Student: Which surface of the target does this nanobody cover?

Tutor: It covers a mostly helical face of an ANTAR domain-containing protein from Mycobacteriaceae, where leucines and valines lie among charged side chains, next to a short loop. All structures and binding changes discussed here come from computation, not measurement.

Student: The target sequence is: MGGQVLRVSLSPTVTSLTESALADEILLLASISRLQALAGQHAIIAALMGRLGRDPAATLSFLERDLGLPSPQSVTEVRAEVFANRYYSDSA

The starting nanobody is: QLQLVESGGGLVQAGGSMRLSCAASRNIGNYFVGWHRQAPGKQRELVAKIILAITFYADSVKGRFTISRDNTKNTVYLQMNSLKVEDTAVYYCAASLSPNSYSYWGQGTQVTVSS

Backbone model:
């Protein structure tokens, strides 16, 4: 049969493992996307505060400590670490 | 001010398992949270860190330790399996909005792995 099917076919366990691996990848991508969106908010507010003459160091502290917005640089570092973690064995 | 409180440490036999908890005094959902450890006479080293669903592990613990978080409890966990004597250390929870510079530290919890 174009595909003789053994009656034992795919088990729920095998399907669950595949779905779990896919879910993990989706959560990783969603997490990176969320960090990038937060960093975008950080950058916009920092630019506005700068145009208003606010001190850059005080602005950074406010954005990070009070608003919980990671900087674009922090997100760049996360993306670099994710890349290194996924391809570590290839970089000898 | 953010406060971090570790718990779950103690004595365990090699090959055993233990779970550490880090309870935060407020929402840390956007924070990097890291577990660090310091054995006697050694420098403190990062063991694992988490931001959102992104996790990182030191090579020495990869495959044995799992970091996770429960946002409803403002708590981060370190599940430690297949423990070795060399895992003996004081374990510290730390948090920041930077991936490599932690601003808030807990007091630490002792983990002792006996053979």
């Amino acid at each position: 049969m174009g595909g003789q099917v053994l009656r034992v076919s795919l088990s729920p366990t095998v399907t669950s493992l595949t779905e779990s691996a896919l879910a993990d990848e989706i959560l990783l991508l969603a997490s990176i996307s969320r960090l990038q969106a937060l960093a975008g908010q950080h950058a916009i507010i920092a630019a506005l505060m700068g145009r208003l003459g606010r001190d850059p160091a005080a602005t950074l502290s406010f954005l990070e400590r009070d608003l919980g917005l990671p900087s674009p640089q922090s997100v760049t570092e996360v993306r670099a670490e994710v890349f290194a973690n996924r391809y570590y064995s290839d970089s000898a | 001010q953010l406060q971090l409180v570790e718990s779950g440490g103690g004595l365990v036999q090699a090959g055993g398992s233990m779970r550490l908890s880090c309870a935060a005094s407020r929402n840390i959902g956007n924070y990097f949270v890291g577990w660090h450890r310091q054995a006697p006479g050694k420098q403190r080293e990062l063991v694992a860190k988490i931001i959102l669903a992104i996790t990182f592990y030191a090579d020495s613990v990869k495959g044995r330790f799992t970091i996770s978080r429960d946002n409803t409890k403002n708590t981060v966990y370190l599940q430690m399996n297949s423990l070795k004597v060399e895992d003996t250390a004081v374990y510290y929870c730390a948090a920041s909005l930077s991936p490599n510079s932690y601003s808030y530290w807990g007091q630490g919890t002792q983990v002792t792995v006996s053979s």

How do they meet?

Tutor: Numbering runs sequentially along each chain, without an antibody scheme. The binder's CDR2 lies against target Leu28, Ser31 and Leu35 and reaches Glu81 and Val82. CDR1 touches target Gly68 and Val78, while CDR3 spans the target from Glu64 to Glu77. Each variant is compared with the reference, meaning the best design so far.

Student: What does S98E do in CDR3?

Tutor: It is predicted to be neutral, so the starting design remains the reference. Serine and glutamate both merely graze target Ser74, and the new charge finds no partner.

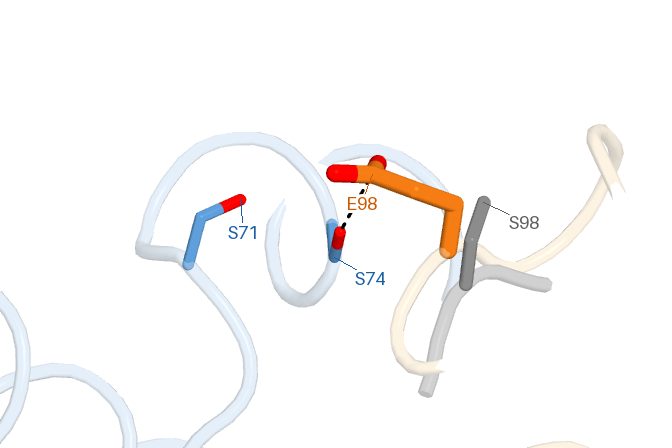
S98E near target Ser71 and Ser74, with the old side chain gray, the new one orange and target residues blue. Only one of the repeated predictions is pictured each time, with dashes for its possible hydrogen bonds; the text goes by what most predictions agree on, which may be fewer bonds.

Student: And Y102W, in the same loop?

Tutor: It ranks higher, and Trp102 is carried forward. Neither the tyrosine nor the larger tryptophan keeps a lasting contact with the target, so the contacts do not explain the gain.

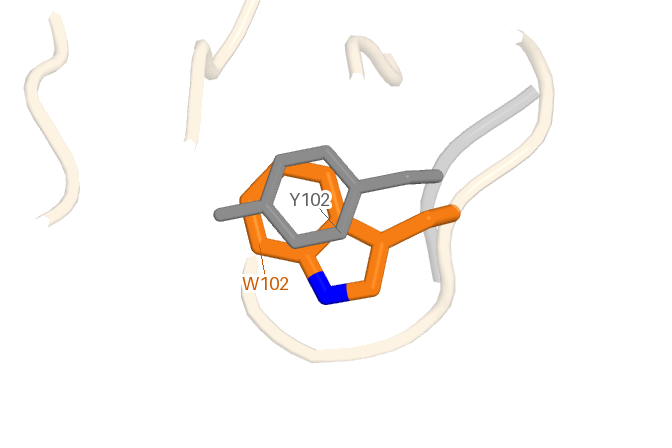
Y102W, with no target residue close enough to draw.

Student: How does F56T + P99I fare?

Tutor: It ranks far lower. In the reference, CDR2's Phe56 rests on target Glu81 and Val82, and CDR3's Pro99 on target Ser74, Glu77 and Val78. The variant cannot be placed reliably on the target. Losing the aromatic surface or proline's backbone constraint could each be responsible.

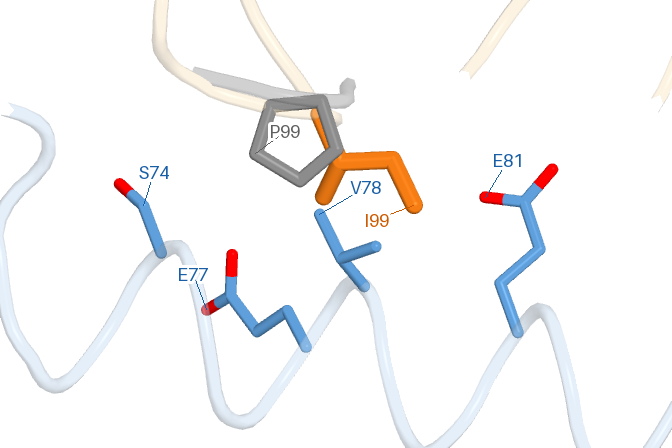
P99I with target Ser74, Glu77, Val78 and Glu81.

Student: What about F32L in CDR1?

Tutor: It is predicted to destabilize the complex. Binder Phe32 touches target Val78, which the smaller leucine apparently cannot reach. Binder Pro99 also loses that valine, and binder Asn100 loses its hydrogen bond to target Glu81. New CDR2 contacts with target Val82 and Asn85 do not seem to compensate.

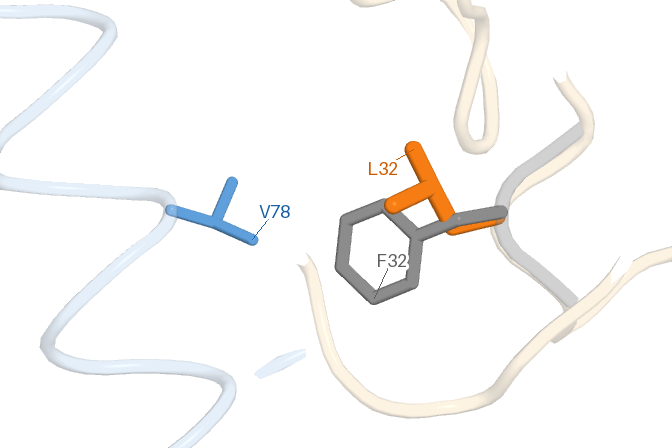
F32L beside target Val78.

Student: What happens with F56R + P99V?

Tutor: The pair is predicted to be strongly deleterious, and there is no dependable binding geometry to inspect. Arginine may be a poor replacement for a ring lying against nonpolar target Val82, but its effect cannot be separated from the loss of proline.

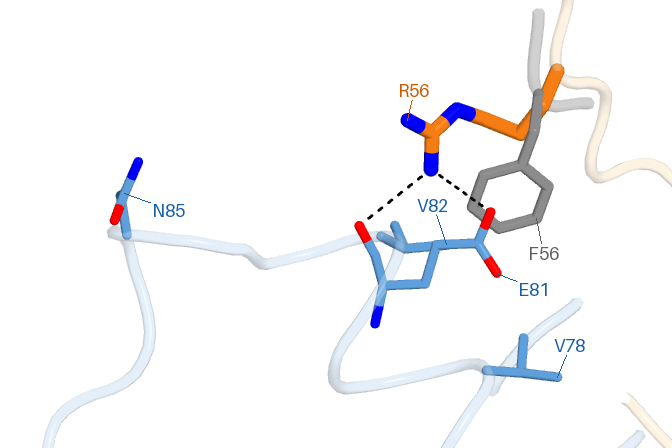
F56R with target Val78, Glu81, Val82 and Asn85.

Student: And L97M + P99F, both in CDR3?

Tutor: This variant ranks about level, and the reference stays. Met97 keeps leucine's contacts with target Glu64 and Gly68 and extends to Leu69 and Pro70 in the target's loop. Phe99 adds target Glu81 to proline's contacts, but binder Lys49 and Asn100 lose their salt bridge and hydrogen bond to that glutamate. The gains and losses may cancel.

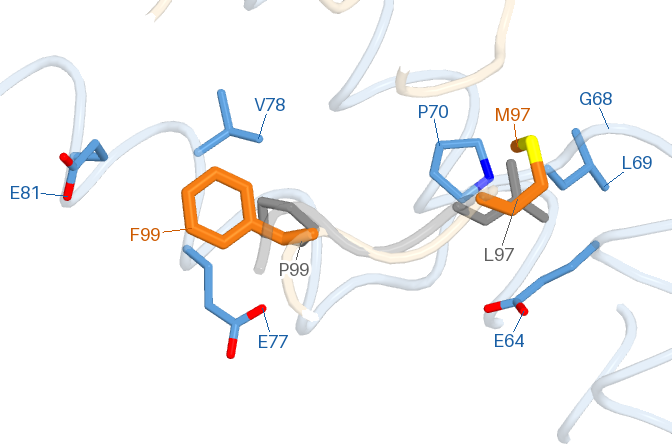
L97M + P99F with target Glu64, Gly68, Leu69, Pro70, Glu77, Val78 and Glu81.

Student: How about L97M + S98R?

Tutor: It is predicted to stabilize the complex, and both substitutions join the reference. The flexible methionine again reaches target Leu69 and Pro70. Where serine only brushes target Ser74, Arg98 lies against target Glu64 and forms a salt bridge with it. Both changes plausibly help, though neither is tested alone.

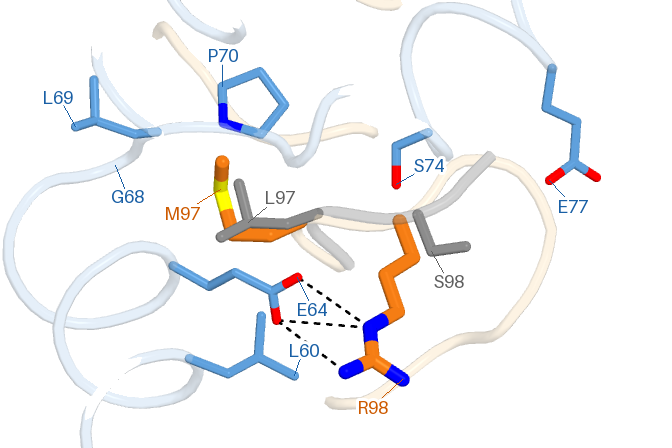
L97M + S98R with target Glu64, Gly68, Leu69, Pro70 and Ser74.

Student: What comes of I51M + P99S?

Tutor: It ranks lower. In CDR2, Met51 retains isoleucine's contact with target Leu35 and adds target Pro70. Ser99 trades proline's fit against target Ser74, Glu77 and Val78 for a hydrogen bond to Glu77, and binder Ala53 loses target Leu27. The lost packing may outweigh the additions, but either substitution could be at fault.

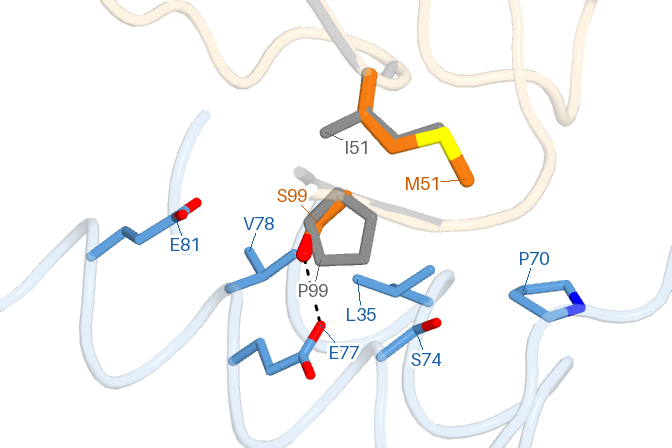
I51M + P99S with target Leu35, Pro70, Ser74, Glu77 and Val78.

Student: What does K49H do in CDR2?

Tutor: It is predicted to be deleterious. Lysine's salt bridge with target Glu81 becomes a hydrogen bond from the shorter, mostly uncharged histidine. Binder Asn100 also lets go of that glutamate, and contacts with target Leu27 and Val78 disappear. This suggests that a long, positive side chain suits the site.

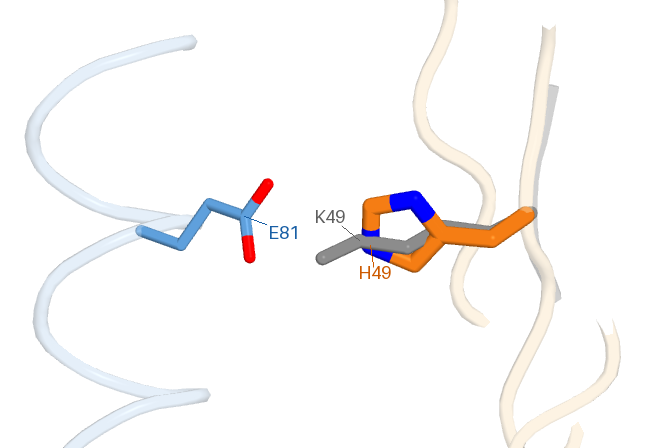
K49H beside target Glu81.

Student: And M97K?

Tutor: That ranks far lower. Lysine still touches target Glu64 and Gly68 but gives up methionine's contacts with target Leu69 and Pro70. Its charged tip probably suits this nonpolar patch poorly, and no salt bridge to the glutamate appears in return.

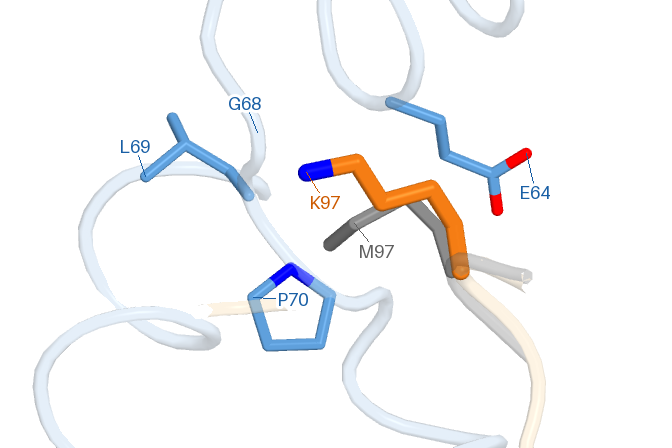
M97K with target Glu64, Gly68, Leu69 and Pro70.

Student: How does M97N + P99Q compare?

Tutor: It is predicted to destabilize the complex greatly. Asn97 touches target Glu64 and hydrogen-bonds to its backbone, but leaves the target loop that methionine covers. Gln99 loses target Ser74 and bonds to target Glu81, while binder Asn100 loses its own bond there. The new polar contacts seem a poor exchange for the packing.

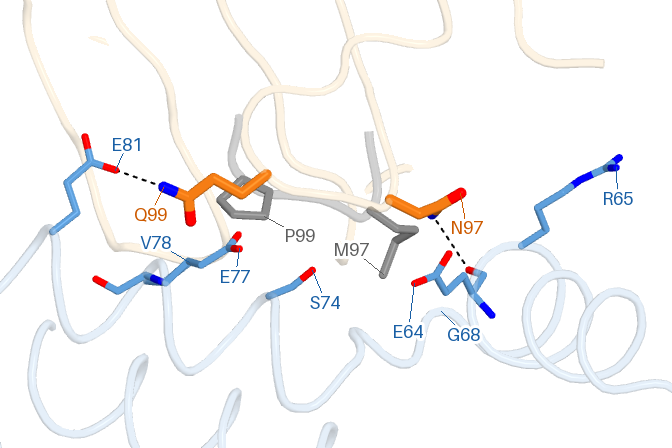
M97N + P99Q with target Glu64, Gly68, Ser74, Glu77, Val78 and Glu81.

Student: What about R98K?

Tutor: The prediction is neutral, so Arg98 stays. Lysine preserves the salt bridge with target Glu64, although arginine's packing there is lost, as is binder Ala53's contact with target Leu27. The charge appears to matter more than the shape of the group carrying it.

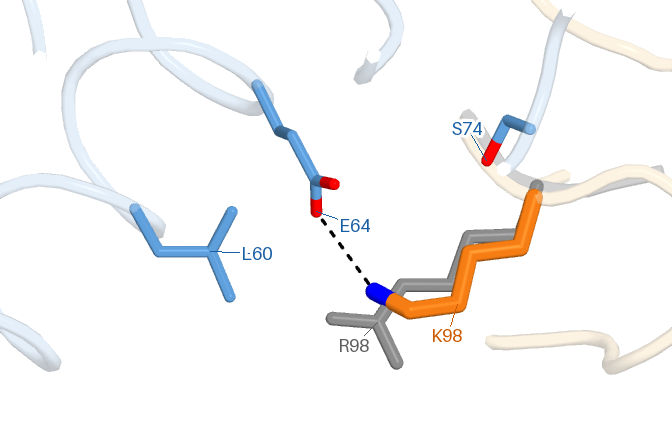
R98K with target Leu60, Glu64 and Ser74.

Student: What is the effect of I54F in CDR2?

Tutor: It ranks much lower. Isoleucine sits against target Leu28 and Ser31. Phenylalanine keeps these and adds target Ile32, Val78 and Val82, while binder Arg26 gains a hydrogen bond to the backbone of target Arg65. Those contacts do not explain the drop, although the rigid ring may be too bulky to fit comfortably between the helices.

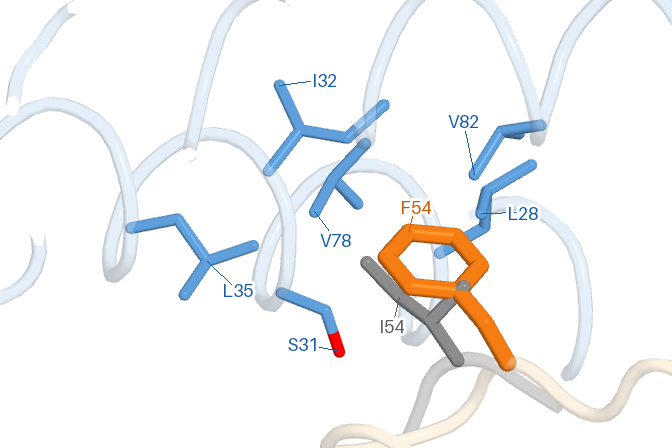
I54F with target Leu28, Ser31, Ile32, Val78 and Val82.

Student: And I54Q?

Tutor: It is predicted to be strongly deleterious, and the binder's placement becomes uncertain. Glutamine would bring a polar amide to the largely hydrophobic surface around target Leu28. Together with the phenylalanine result, this suggests that both isoleucine's shape and its nonpolar character count.

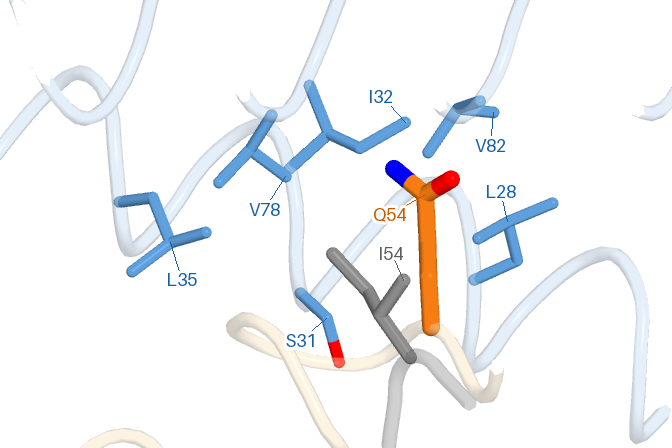
I54Q laid onto the reference's pose, with target Leu28, Ser31, Ile32 and Leu35.

Student: Where does P99S + N100F rank?

Tutor: It ranks lower than the reference. Ser99 touches target Ser74 and hydrogen-bonds to target Glu77, but lacks proline's contact with target Val78. Next to it in CDR3, Phe100 leans on target Glu77, and its ring cannot supply asparagine's hydrogen bond to target Glu81. Either loss could contribute.

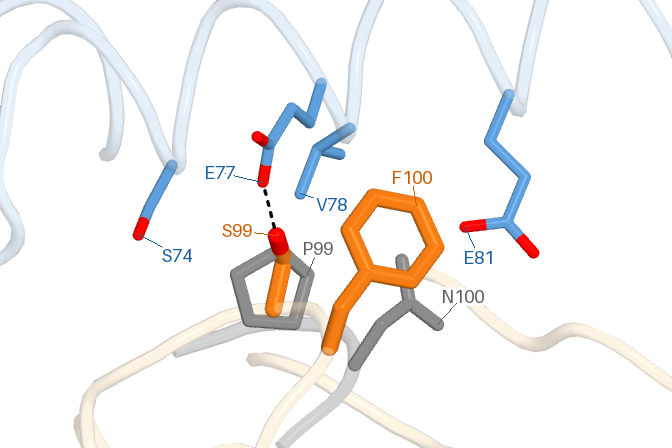
P99S + N100F with target Ser74, Glu77, Val78 and Glu81.

Student: What happens with R98E + P99F?

Tutor: The pair is predicted to destabilize the complex. Glu98 replaces the salt bridge to target Glu64 with a nearby like charge. Phe99 again reaches target Glu81, while binder Lys49 and Asn100 disengage from it. Since S98E is neutral, losing arginine's attraction may matter more than adding repulsion, though the pair's effects are not separated.

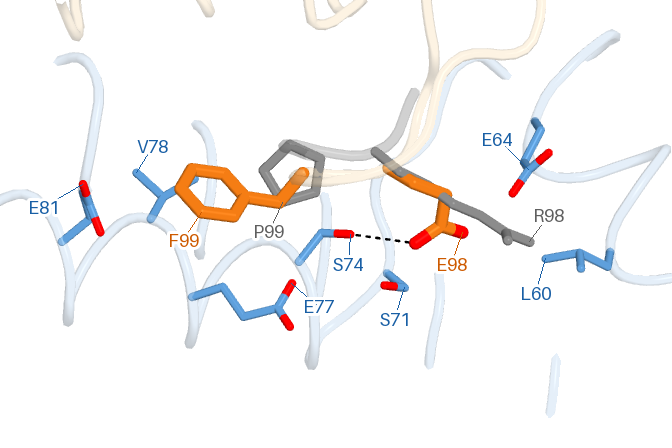
R98E + P99F with target Glu64, Ser74, Glu77, Val78 and Glu81.

Student: And I51V + S96G?

Tutor: It is predicted to be beneficial and becomes the reference. The smaller Val51 touches target Leu35 just as isoleucine does, and CDR3 position 96 has no stable target contact before or after. Glycine might let the loop settle more easily, but the contacts reveal neither the cause nor which substitution matters.

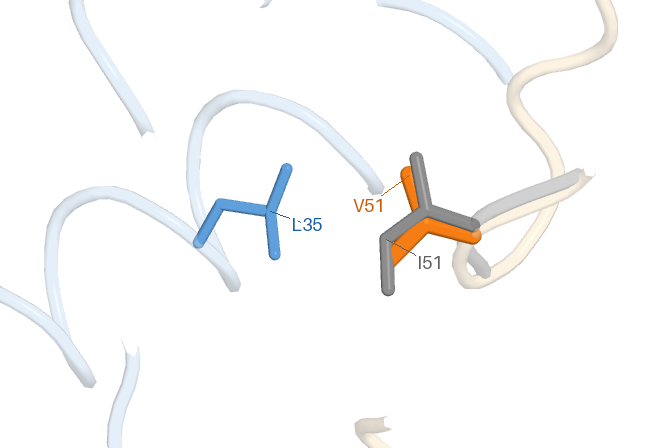
I51V beside target Leu35.

Student: How does Y31R + K49N fare?

Tutor: It ranks lower. In CDR1, Tyr31 only skims target Glu64 and Arg65, and arginine skims just the latter. The short, neutral Asn49 loses the salt bridge to target Glu81, while binder Asn100 loses that glutamate and binder Pro99 loses target Val78. The resemblance to K49H points to the missing lysine, although Arg31 may contribute.

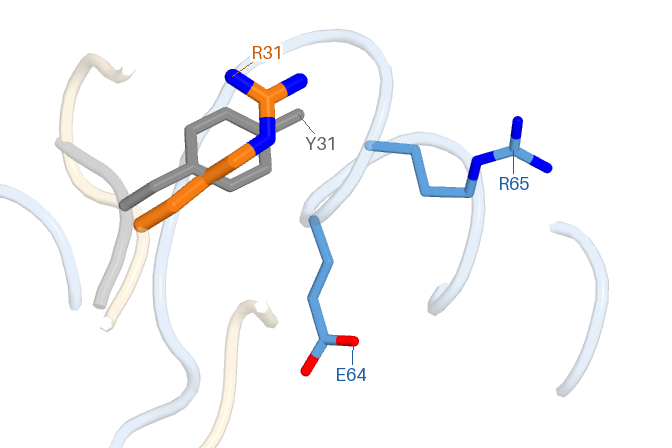
Y31R with target Glu64 and Arg65.

Student: Which design ranks highest overall?

Tutor: The one carrying I51V + S96G + L97M + S98R + Y102W. It ranks far higher than the start, and its interface is predicted with confidence. Its sequence is: QLQLVESGGGLVQAGGSMRLSCAASRNIGNYFVGWHRQAPGKQRELVAKIVLAITFYADSVKGRFTISRDNTKNTVYLQMNSLKVEDTAVYYCAAGMRPNSWSYWGQGTQVTVSS

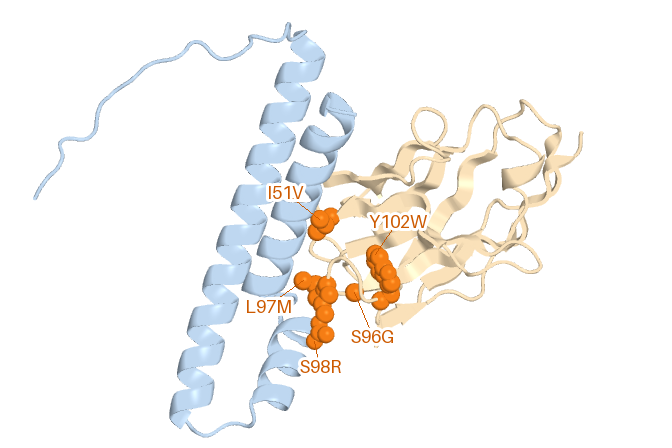
The whole final complex, with the target pale blue, the binder pale orange and side chains that differ from the start as orange spheres.

Student: So what does this target want from a binder?

Tutor: The predictions favor well-fitted nonpolar side chains, with positive charges facing the target's Glu64 and Glu81. For the charges, that means arginine or lysine at binder position 98 opposite target Glu64, and binder Lys49 opposite target Glu81, supported by a hydrogen bond from binder Asn100.

For packing, they favor binder Met97 along target Leu69 and Pro70, binder Ile54 against target Leu28, and the ring of binder Phe32 on target Val78. The binder's aliphatic Val51 and Leu52 cover target Leu35. Its Phe56 and Pro99 look worth keeping, although they change only in pairs. Trp102 and Gly96 also belong to the favored binder, without a steady target contact.

The predictions argue against lysine or a short polar residue at binder position 97, a bulky ring or an amide at 54, and giving up either salt bridge. Extra contacts alone do not guarantee stronger predicted binding.